Mutations in an antibody against an Ohtaekwangia receiver domain protein

The target was a response regulator receiver domain-containing protein from Ohtaekwangia.

Target sequence: MVAHSHTVLLVDDEPVFNFITESLLKRVNLVKEVYSVFNGREAMKLLQESFQGLHNIPSHIFLDLNMPIMNGFSFLEEFSKLPRDQKEDIKIIVVSSSENPSDIAKVKSYGVEDYISKPLSPDTLKEILQ

Starting antibody Fv, numbered sequentially along each chain: VH: EVQLVESGGGLVQPGGSLRLSCAASGFTLRDHLMHWVRQAPGKGLEWVGWIGAFYDFSDYADSVKGRFTISADTSKNTAYLQMNSLRAEDTAVYYCARLSTKEAYWGQGTLVTVSS VL: DIQMTQSPSSLSASVGDRVTITCRASQDVRYVVAWYQQKPGKAPKLLIYSASNLASGVPSRFSGSGSGTDFTLTISSLQPEDFATYYCQQAFSTTYTFGQGTKVEIK

Backbone model:
């Protein structure tokens, strides 16, 4: 059992959603550390800092699509530009209220396989983190 | 079309109880945070609490904590506000609302009057 | 609970005036502040979200600014339909709070 091995980054502009998701992650007991940010620009900054050794590098990023300042699609585009050796061990999970097929297709065009509808269940979190 | 309709308001004596209902249509209530917000006559808005029915999480304003409980019946797509130990200062129009970062949907409100 | 203090509590203004309303949070709420407009007998209407973003269908004469503890709602040229009460609201913590309101009246 790989308990407490994961570092998770939550990227959502709704602080209550980040609070709820962090609480659920602690309940499944598969993460050692959770970072929460509110837009794609903050997420990219935290990632860049983690590559410099200022934070643990996230193994999983839970990404909302619809955020101010830098939305989820813009984050995915910037993430796609990162060197392969920096991003290859980072799994992105898009978590969205949208079930729009064009949004799902656009997410998949960035090579992201996991598109999860809100709300996020404990069982789904266990599946993702195992 | 998103609609929220509150009901159950009325006159109640201090110390009494009353349950408000919020019937939702045009969306699945279980998938959203549902809020109650009240407004005393001639006064400002006061947030009461929220429920996330899917997660079974909730939180409340300090002024009502321990006296009010928000619940949901997802099979009826309806949220409830149970108000116990009512006081004169609880007299207000009570709104239910679906509040997210960039969208807000409100009902028309239901009046609760706490008076002897 | 985080306190939100609005200023002024009321003001009188003429059509065409520039109106500025401020809101101060009792602690850092980042940019997680909304502004609502409410007319008598009506439910509140969302104007601004995340401190500075216009909600759908809101006229561009409304703008918001600020972060941290100090926030501002500006109406660049007051219109007859803008006479209403305005509320700031923080959603940073799990317990939301509104400011006490600012009533904008015709002069």
């Amino acid at each position: 059992m790989v308990a407490h091995s994961h570092t998770v980054l939550l990227v959502d502009d709704e602080p209550v959603f980040n609070f709820i998701t962090e609480s659920l992650l602690k309940r499944v007991n598969l993460v050692k550390e959770v970072y929460s940010v509110f837009n794609g620009r903050e997420a990219m900054k935290l990632l860049q800092e983690s590559f410099q050794g200022l934070h643990n590098i996230p193994s999983h990023i839970f990404l909302d699509l619809n955020m101010p300042i830098m939305n989820g699609f813009s984050f995915l585009e910037e993430f796609s530009k990162l060197p392969r050796d920096q991003k290859e061990d980072i799994k992105i999970i898009v978590v969205s209220s949208s079930e729009n097929p064009s949004d799902i297709a656009k997410v998949k065009s960035y090579g992201v396989e996991d598109y999860i509808s809100k709300p996020l269940s404990p069982d789904t979190l266990k599946e993702i983190l195992q | 079309e998103v609609q929220l309709v509150e009901s159950g308001g009325g006159l109640v004596q201090p110390g009494g109880s009353l349950r408000l209902s919020c019937a939702a249509s045009g969306f699945t209530l279980r998938d959203h945070l549902m809020h109650w917000v009240r407004q005393a006559p001639g006064k400002g808005l006061e947030w009461v609490g929220w429920i996330g029915a899917f997660y079974d999480f909730s939180d409340y304003a300090d002024s009502v904590k321990g006296r009010f409980t928000i619940s949901a019946d997802t099979s009826k797509n309806t949220a409830y506000l149970q108000m116990n130990s009512l006081r004169a200062e609880d007299t207000a129009v009570y709104y239910c609302a679906r509040l997210s970062t960039k969208e807000a949907y409100w009902g028309q409100g239901t009046l609760v009057t706490v008076s002897s | 609970d985080i306190q939100m203090t609005q200023s002024p509590s009321s003001l009188s203004a003429s059509v065409g005036d520039r109106v500025t309303i401020t809101c101060r949070a009792s602690q850092d709420v980042r940019y997680v502040v909304a502004w609502y407009q409410q007319k008598p007998g009506k439910a509140p209407k969302l104007l601004i979200y995340s401190a500075s973003n216009l909600a759908s269908g809101v006229p561009s004469r409304f703008s918001g600014s600020g972060s941290g503890t100090d926030f501002t709602l500006t109406i660049s040229s007051l219109q007859p339909e803008d006479f209403a009460t305005y509320y700031c609201q923080q959603a940073f913590s799990t317990t939301y709070t509104f400011g006490q309101g600012t009533k904008v009246e015709i002069k």

All structures were predicted, and each outcome came from comparing computed interfaces, not from measurement.

Incorporating light p.Thr94Val was predicted to leave affinity about the same. This CDR-L3 threonine lay against target Phe19, and so did the valine. The two side chains have similar shapes, with a methyl in place of a hydroxyl, so the hydroxyl probably contributed little. The starting design remained the baseline.

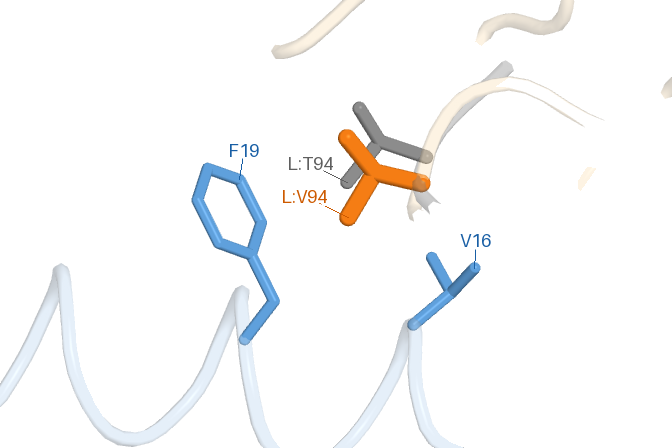
Light p.Thr94Val is shown with the old side chain in gray, the new one in orange, and target Val16 and Phe19 in blue. Here and below, any dashes link polar atoms that lie close in one sampled model; the text goes by what most predictions agree on, which may be fewer bonds.

The heavy p.Leu33Trp variant's predicted engagement with the target faded sharply. Leucine at this CDR-H1 position had made a nonpolar contact with target Val16. The variant could not be placed reliably on the target, so its contacts were unknown, although the indole may have been too bulky for the space. Leucine stayed.

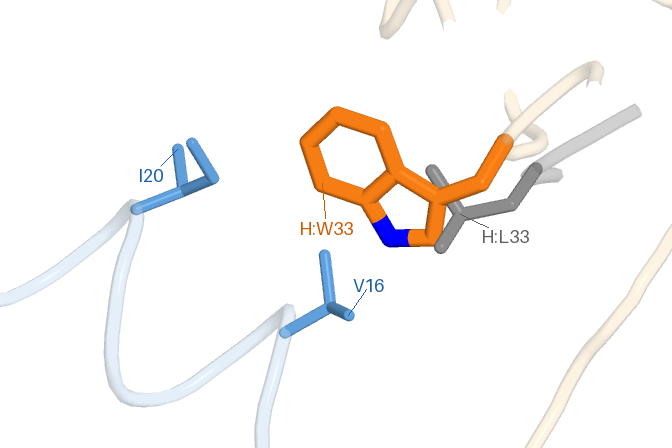
Heavy p.Leu33Trp is shown with target Val16 and Ile20.

Binding was next assessed for light p.Tyr96Trp, and this variant was predicted to bind more strongly than the baseline. The CDR-L3 tyrosine had rested on target Val16, whereas tryptophan only grazed it, so the benefit was probably indirect. In CDR-H3, heavy Lys102 gained a salt bridge to target Asp13 and a hydrogen bond to the backbone of target Asn66, while heavy Thr101 shifted its packing from target Asp13 to Glu14. Light Tyr31 stopped packing against target Phe38. This variant became the baseline.

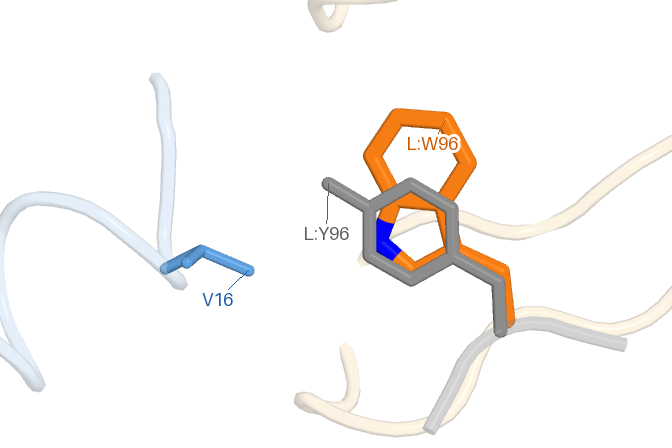
Light p.Tyr96Trp is shown with target Val16.

Heavy p.Thr101Lys was expected to lower affinity for the target. Threonine had hydrogen-bonded to target Asp13 and, through its backbone, to Glu14. Lysine kept the backbone bond, formed salt bridges with target Asp13 and Asp64, and reached the backbone of target Asn66. However, heavy Lys102 lost its own bonds to Asp13 and Asn66, suggesting that the two lysines competed for one acidic site. The mutation was dropped.

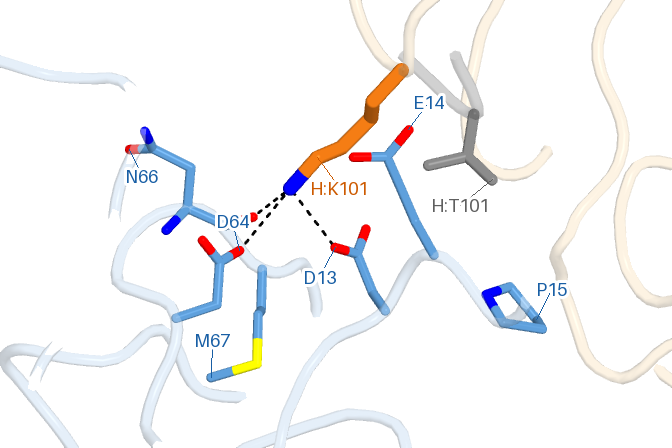
Heavy p.Thr101Lys is shown with target Asp13, Glu14, Asp64 and Asn66.

Together, heavy p.Trp50Tyr, heavy p.Thr101Arg and light p.Phe92Tyr made the antibody a far looser predicted binder than the baseline. Heavy Trp50 had covered target Val16 and Ile20, heavy Thr101 had bonded to target Asp13 and Glu14, and light Phe92 had touched target Phe38. No dependable model of the complex emerged, so contacts could not explain the loss or single out a cause. None of the three was kept.

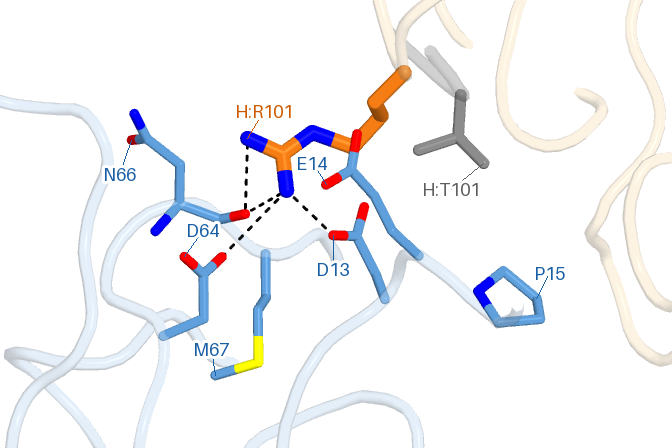
Heavy p.Thr101Arg is shown with target Asp13, Glu14, Asp64 and Asn66.

With heavy p.Leu33Arg, the antibody was predicted to grip the target much worse. Arginine preserved leucine's contact with target Val16 and added a salt bridge to target Glu14. That ion pair may not have repaid the cost of fitting a long, charged side chain against a nonpolar surface. The baseline was unchanged.

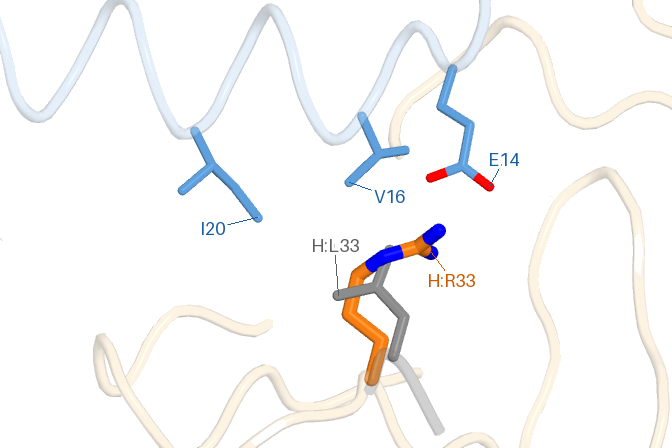
Heavy p.Leu33Arg is shown with target Glu14, Val16 and Ile20.

Incorporating light p.Tyr31Phe did not appreciably alter computed affinity. This CDR-L1 tyrosine had hydrogen-bonded to target Asn39 and the backbone of Phe38 while leaning on target Pro68 and Ile69. Phenylalanine, lacking the hydroxyl, retained only the Ile69 contact. The hydrogen bonds apparently added little, as can happen when water offers equally good partners. Tyrosine stayed.

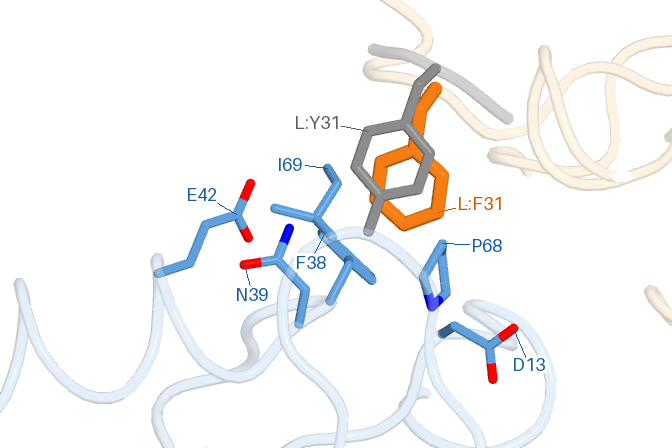
Light p.Tyr31Phe is shown with target Phe38, Asn39, Pro68 and Ile69.

For the variant combining light p.Tyr31Ile, p.Asn53Ser and p.Phe92Tyr, modelled engagement remained roughly steady. Isoleucine likewise kept only the contact with target Ile69. Serine in CDR-L2 brushed target Pro68 as lightly as asparagine had, and light Tyr92 preserved the contact with target Phe38. These positions seemed tolerant, although opposing effects could have cancelled. The baseline stood.

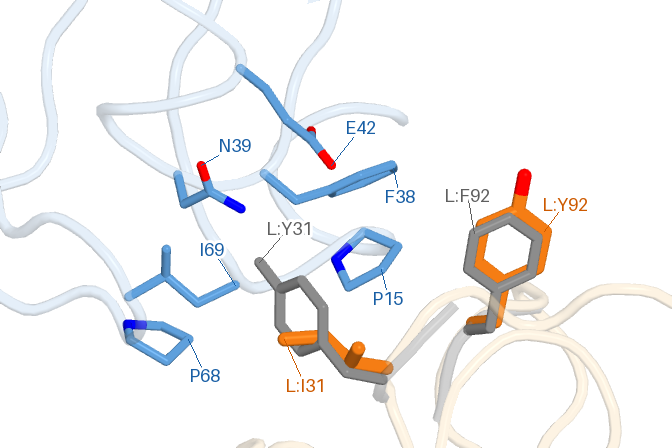
Light p.Tyr31Ile and p.Phe92Tyr are shown with target Phe38, Asn39, Pro68 and Ile69.

When heavy p.Leu33Lys, heavy p.Lys102Tyr and light p.Asn53Thr were assessed together, predicted binding was far weaker than the baseline's. Heavy Lys33 exchanged packing on target Val16 for a salt bridge to Glu14. Heavy Tyr102 lay against target Asp13, Met67 and Pro68, without lysine's salt bridges to Asp13 and Asp64 or its bond to Asn66. Light Thr53 only skimmed target Ile69. The antibody also shifted, losing some heavy-chain contacts with target Ile20 and Pro119. Either heavy mutation could have contributed, and all three were discarded.

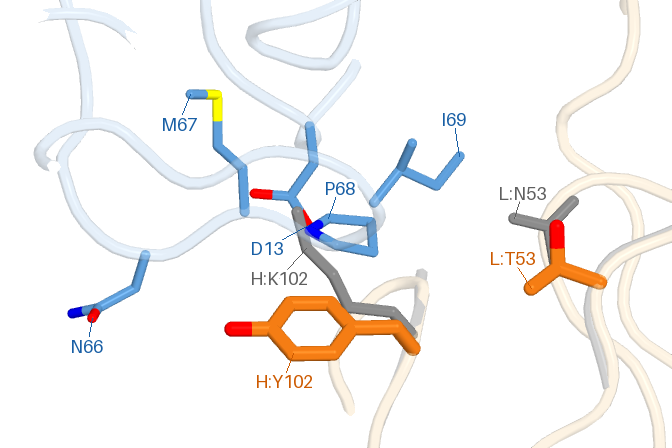
Heavy p.Lys102Tyr and light p.Asn53Thr are shown with target Asp13, Met67, Pro68 and Ile69, with the old binder superimposed on the new pose.

Heavy p.Phe54Leu, heavy p.Ser100Thr and light p.Tyr31Arg were jointly expected to lower affinity. In CDR-H2, leucine kept phenylalanine's contact with target Pro119 but lost Ser121, and neighbouring heavy Tyr55 lost Pro119. Heavy residue 100 scarcely met target Glu14 in either form, and light Arg31 retained only target Ile69. Thinner packing on the target's Pro119 loop was a plausible cause, though not an isolated one. The set was not carried forward.

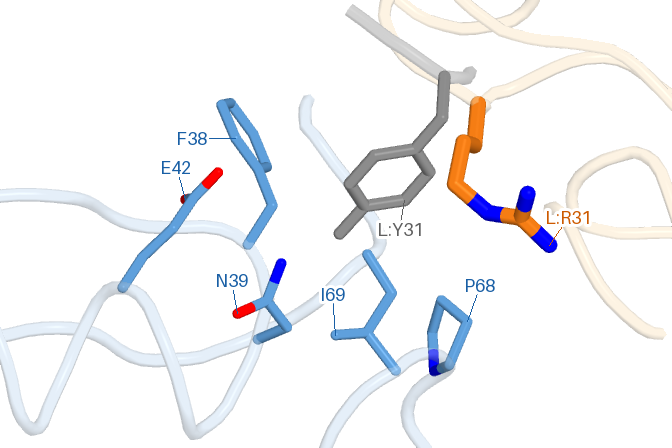
Light p.Tyr31Arg is shown with target Phe38, Asn39, Pro68 and Ile69.

Heavy p.Lys102Asn made the antibody a much looser binder in the prediction. Lysine had paired with target Asp13 and Asp64 and hydrogen-bonded to the Asn66 backbone, whereas the shorter, neutral asparagine made no lasting contact. As a lone mutation, this was the clearest sign that the site favored a positive charge with a long reach. Lysine stayed.

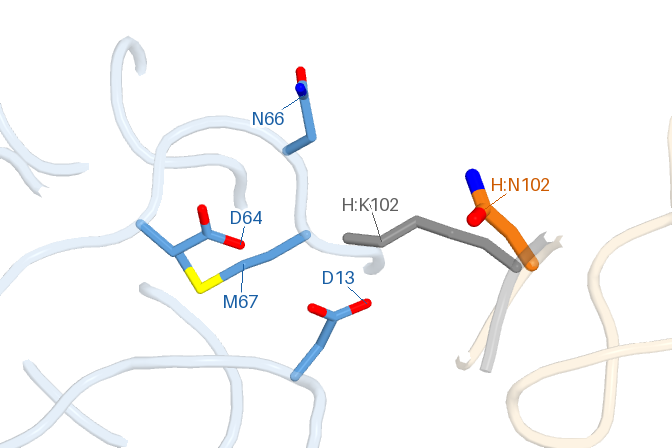
Heavy p.Lys102Asn is shown with target Asp13, Asp64, Asn66 and Met67.

With heavy p.Ala53Glu, light p.Ala55Glu and light p.Thr94Ser, the modelled grip on the target worsened. Neither the alanines, in CDR-H2 and CDR-L2, nor the glutamates touched the target consistently, and serine still met target Phe19. The contacts did not explain the decline, although added negative charge may have been unfavorable toward a partly acidic site. The baseline was retained.

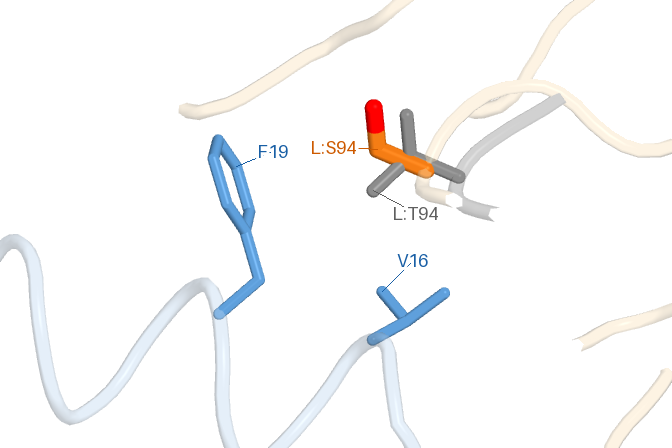
Light p.Thr94Ser is shown with target Val16 and Phe19.

Incorporating heavy p.Gly52Trp was predicted to boost affinity. Glycine in CDR-H2 had made no stable contact, while tryptophan settled against Phe17 and Ile20 on a target helix. Nearby, heavy Tyr55 gained packing on target Leu120, and heavy Phe57 on target Phe19. The indole apparently filled vacant space beside a hydrophobic surface, and this variant became the baseline.

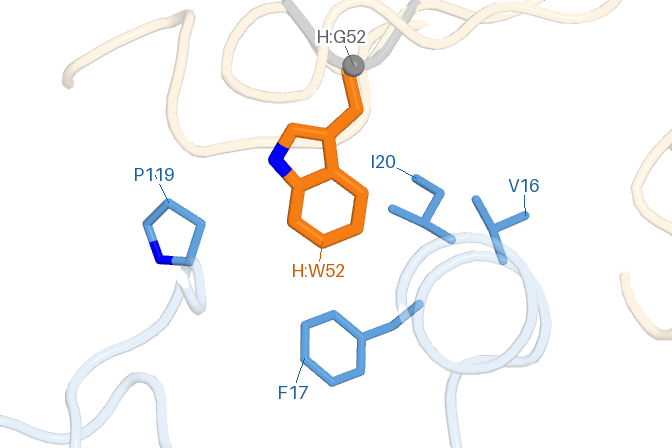
Heavy p.Gly52Trp is shown with target Val16, Phe17, Ile20 and Pro119.

For the variant carrying light p.Val32Phe, p.Ala91Ser and p.Phe92Tyr, predicted engagement intensified. In CDR-L1, Phe32 kept valine's contacts with target Pro15 and Phe38 and also reached Asp13. Light Ser91, like alanine, hardly touched target Pro15, and light Tyr92 stayed on target Phe38. Heavy Thr101 gained a hydrogen bond to the backbone of target Asp13, while light Ser50 lost target Pro68. Fuller packing by light Phe32 may have helped, but the gain could be assigned only to the set. All three were kept.

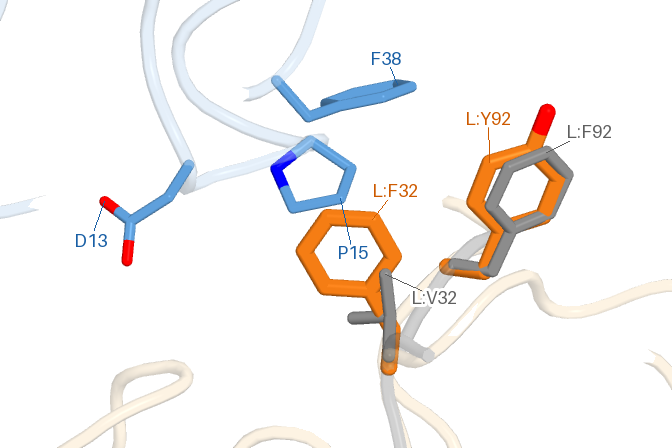
Light p.Val32Phe and p.Phe92Tyr are shown with target Asp13, Pro15 and Phe38.

The best design overall combined heavy p.Gly52Trp with light p.Val32Phe, p.Ala91Ser, p.Phe92Tyr and p.Tyr96Trp. It was predicted to bind far better than the starting antibody, with a confidently modelled interface.

Final sequence: VH: EVQLVESGGGLVQPGGSLRLSCAASGFTLRDHLMHWVRQAPGKGLEWVGWIWAFYDFSDYADSVKGRFTISADTSKNTAYLQMNSLRAEDTAVYYCARLSTKEAYWGQGTLVTVSS VL: DIQMTQSPSSLSASVGDRVTITCRASQDVRYFVAWYQQKPGKAPKLLIYSASNLASGVPSRFSGSGSGTDFTLTISSLQPEDFATYYCQQSYSTTWTFGQGTKVEIK

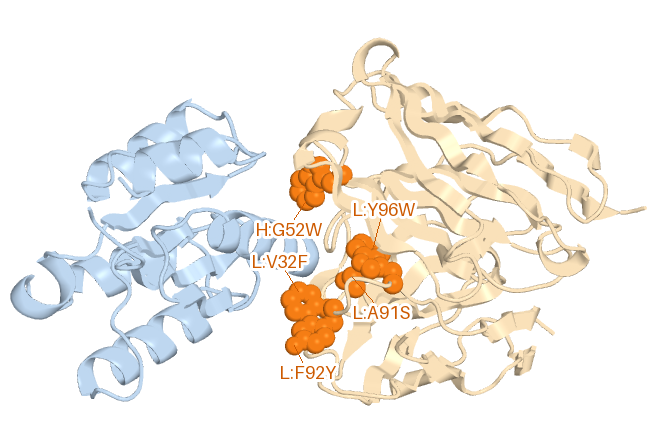
The whole final complex is shown with the target in pale blue, the binder in pale orange, and side chains that differ from the start as orange spheres.

The predictions favored a binder that covered the target's hydrophobic helix, from Val16 to Leu24, and its Pro119 loop with aromatic side chains: heavy Trp50, Trp52, Phe54, Tyr55 and Phe57. Beside them, heavy position 33 did best with moderately sized, nonpolar leucine. The acidic patch around target Asp13 favored one lysine, at heavy 102, next to a small hydrogen-bonding threonine at heavy 101. On the light chain, the preferred design had aromatics at 32 and 92 against target Phe38 and tryptophan at 96, while 31 and 94 tolerated nonpolar replacements. The predictions argued against bulk or positive charge at heavy 33, a second positive charge at heavy 101, and loss of heavy Lys102, even where the replacement formed new contacts.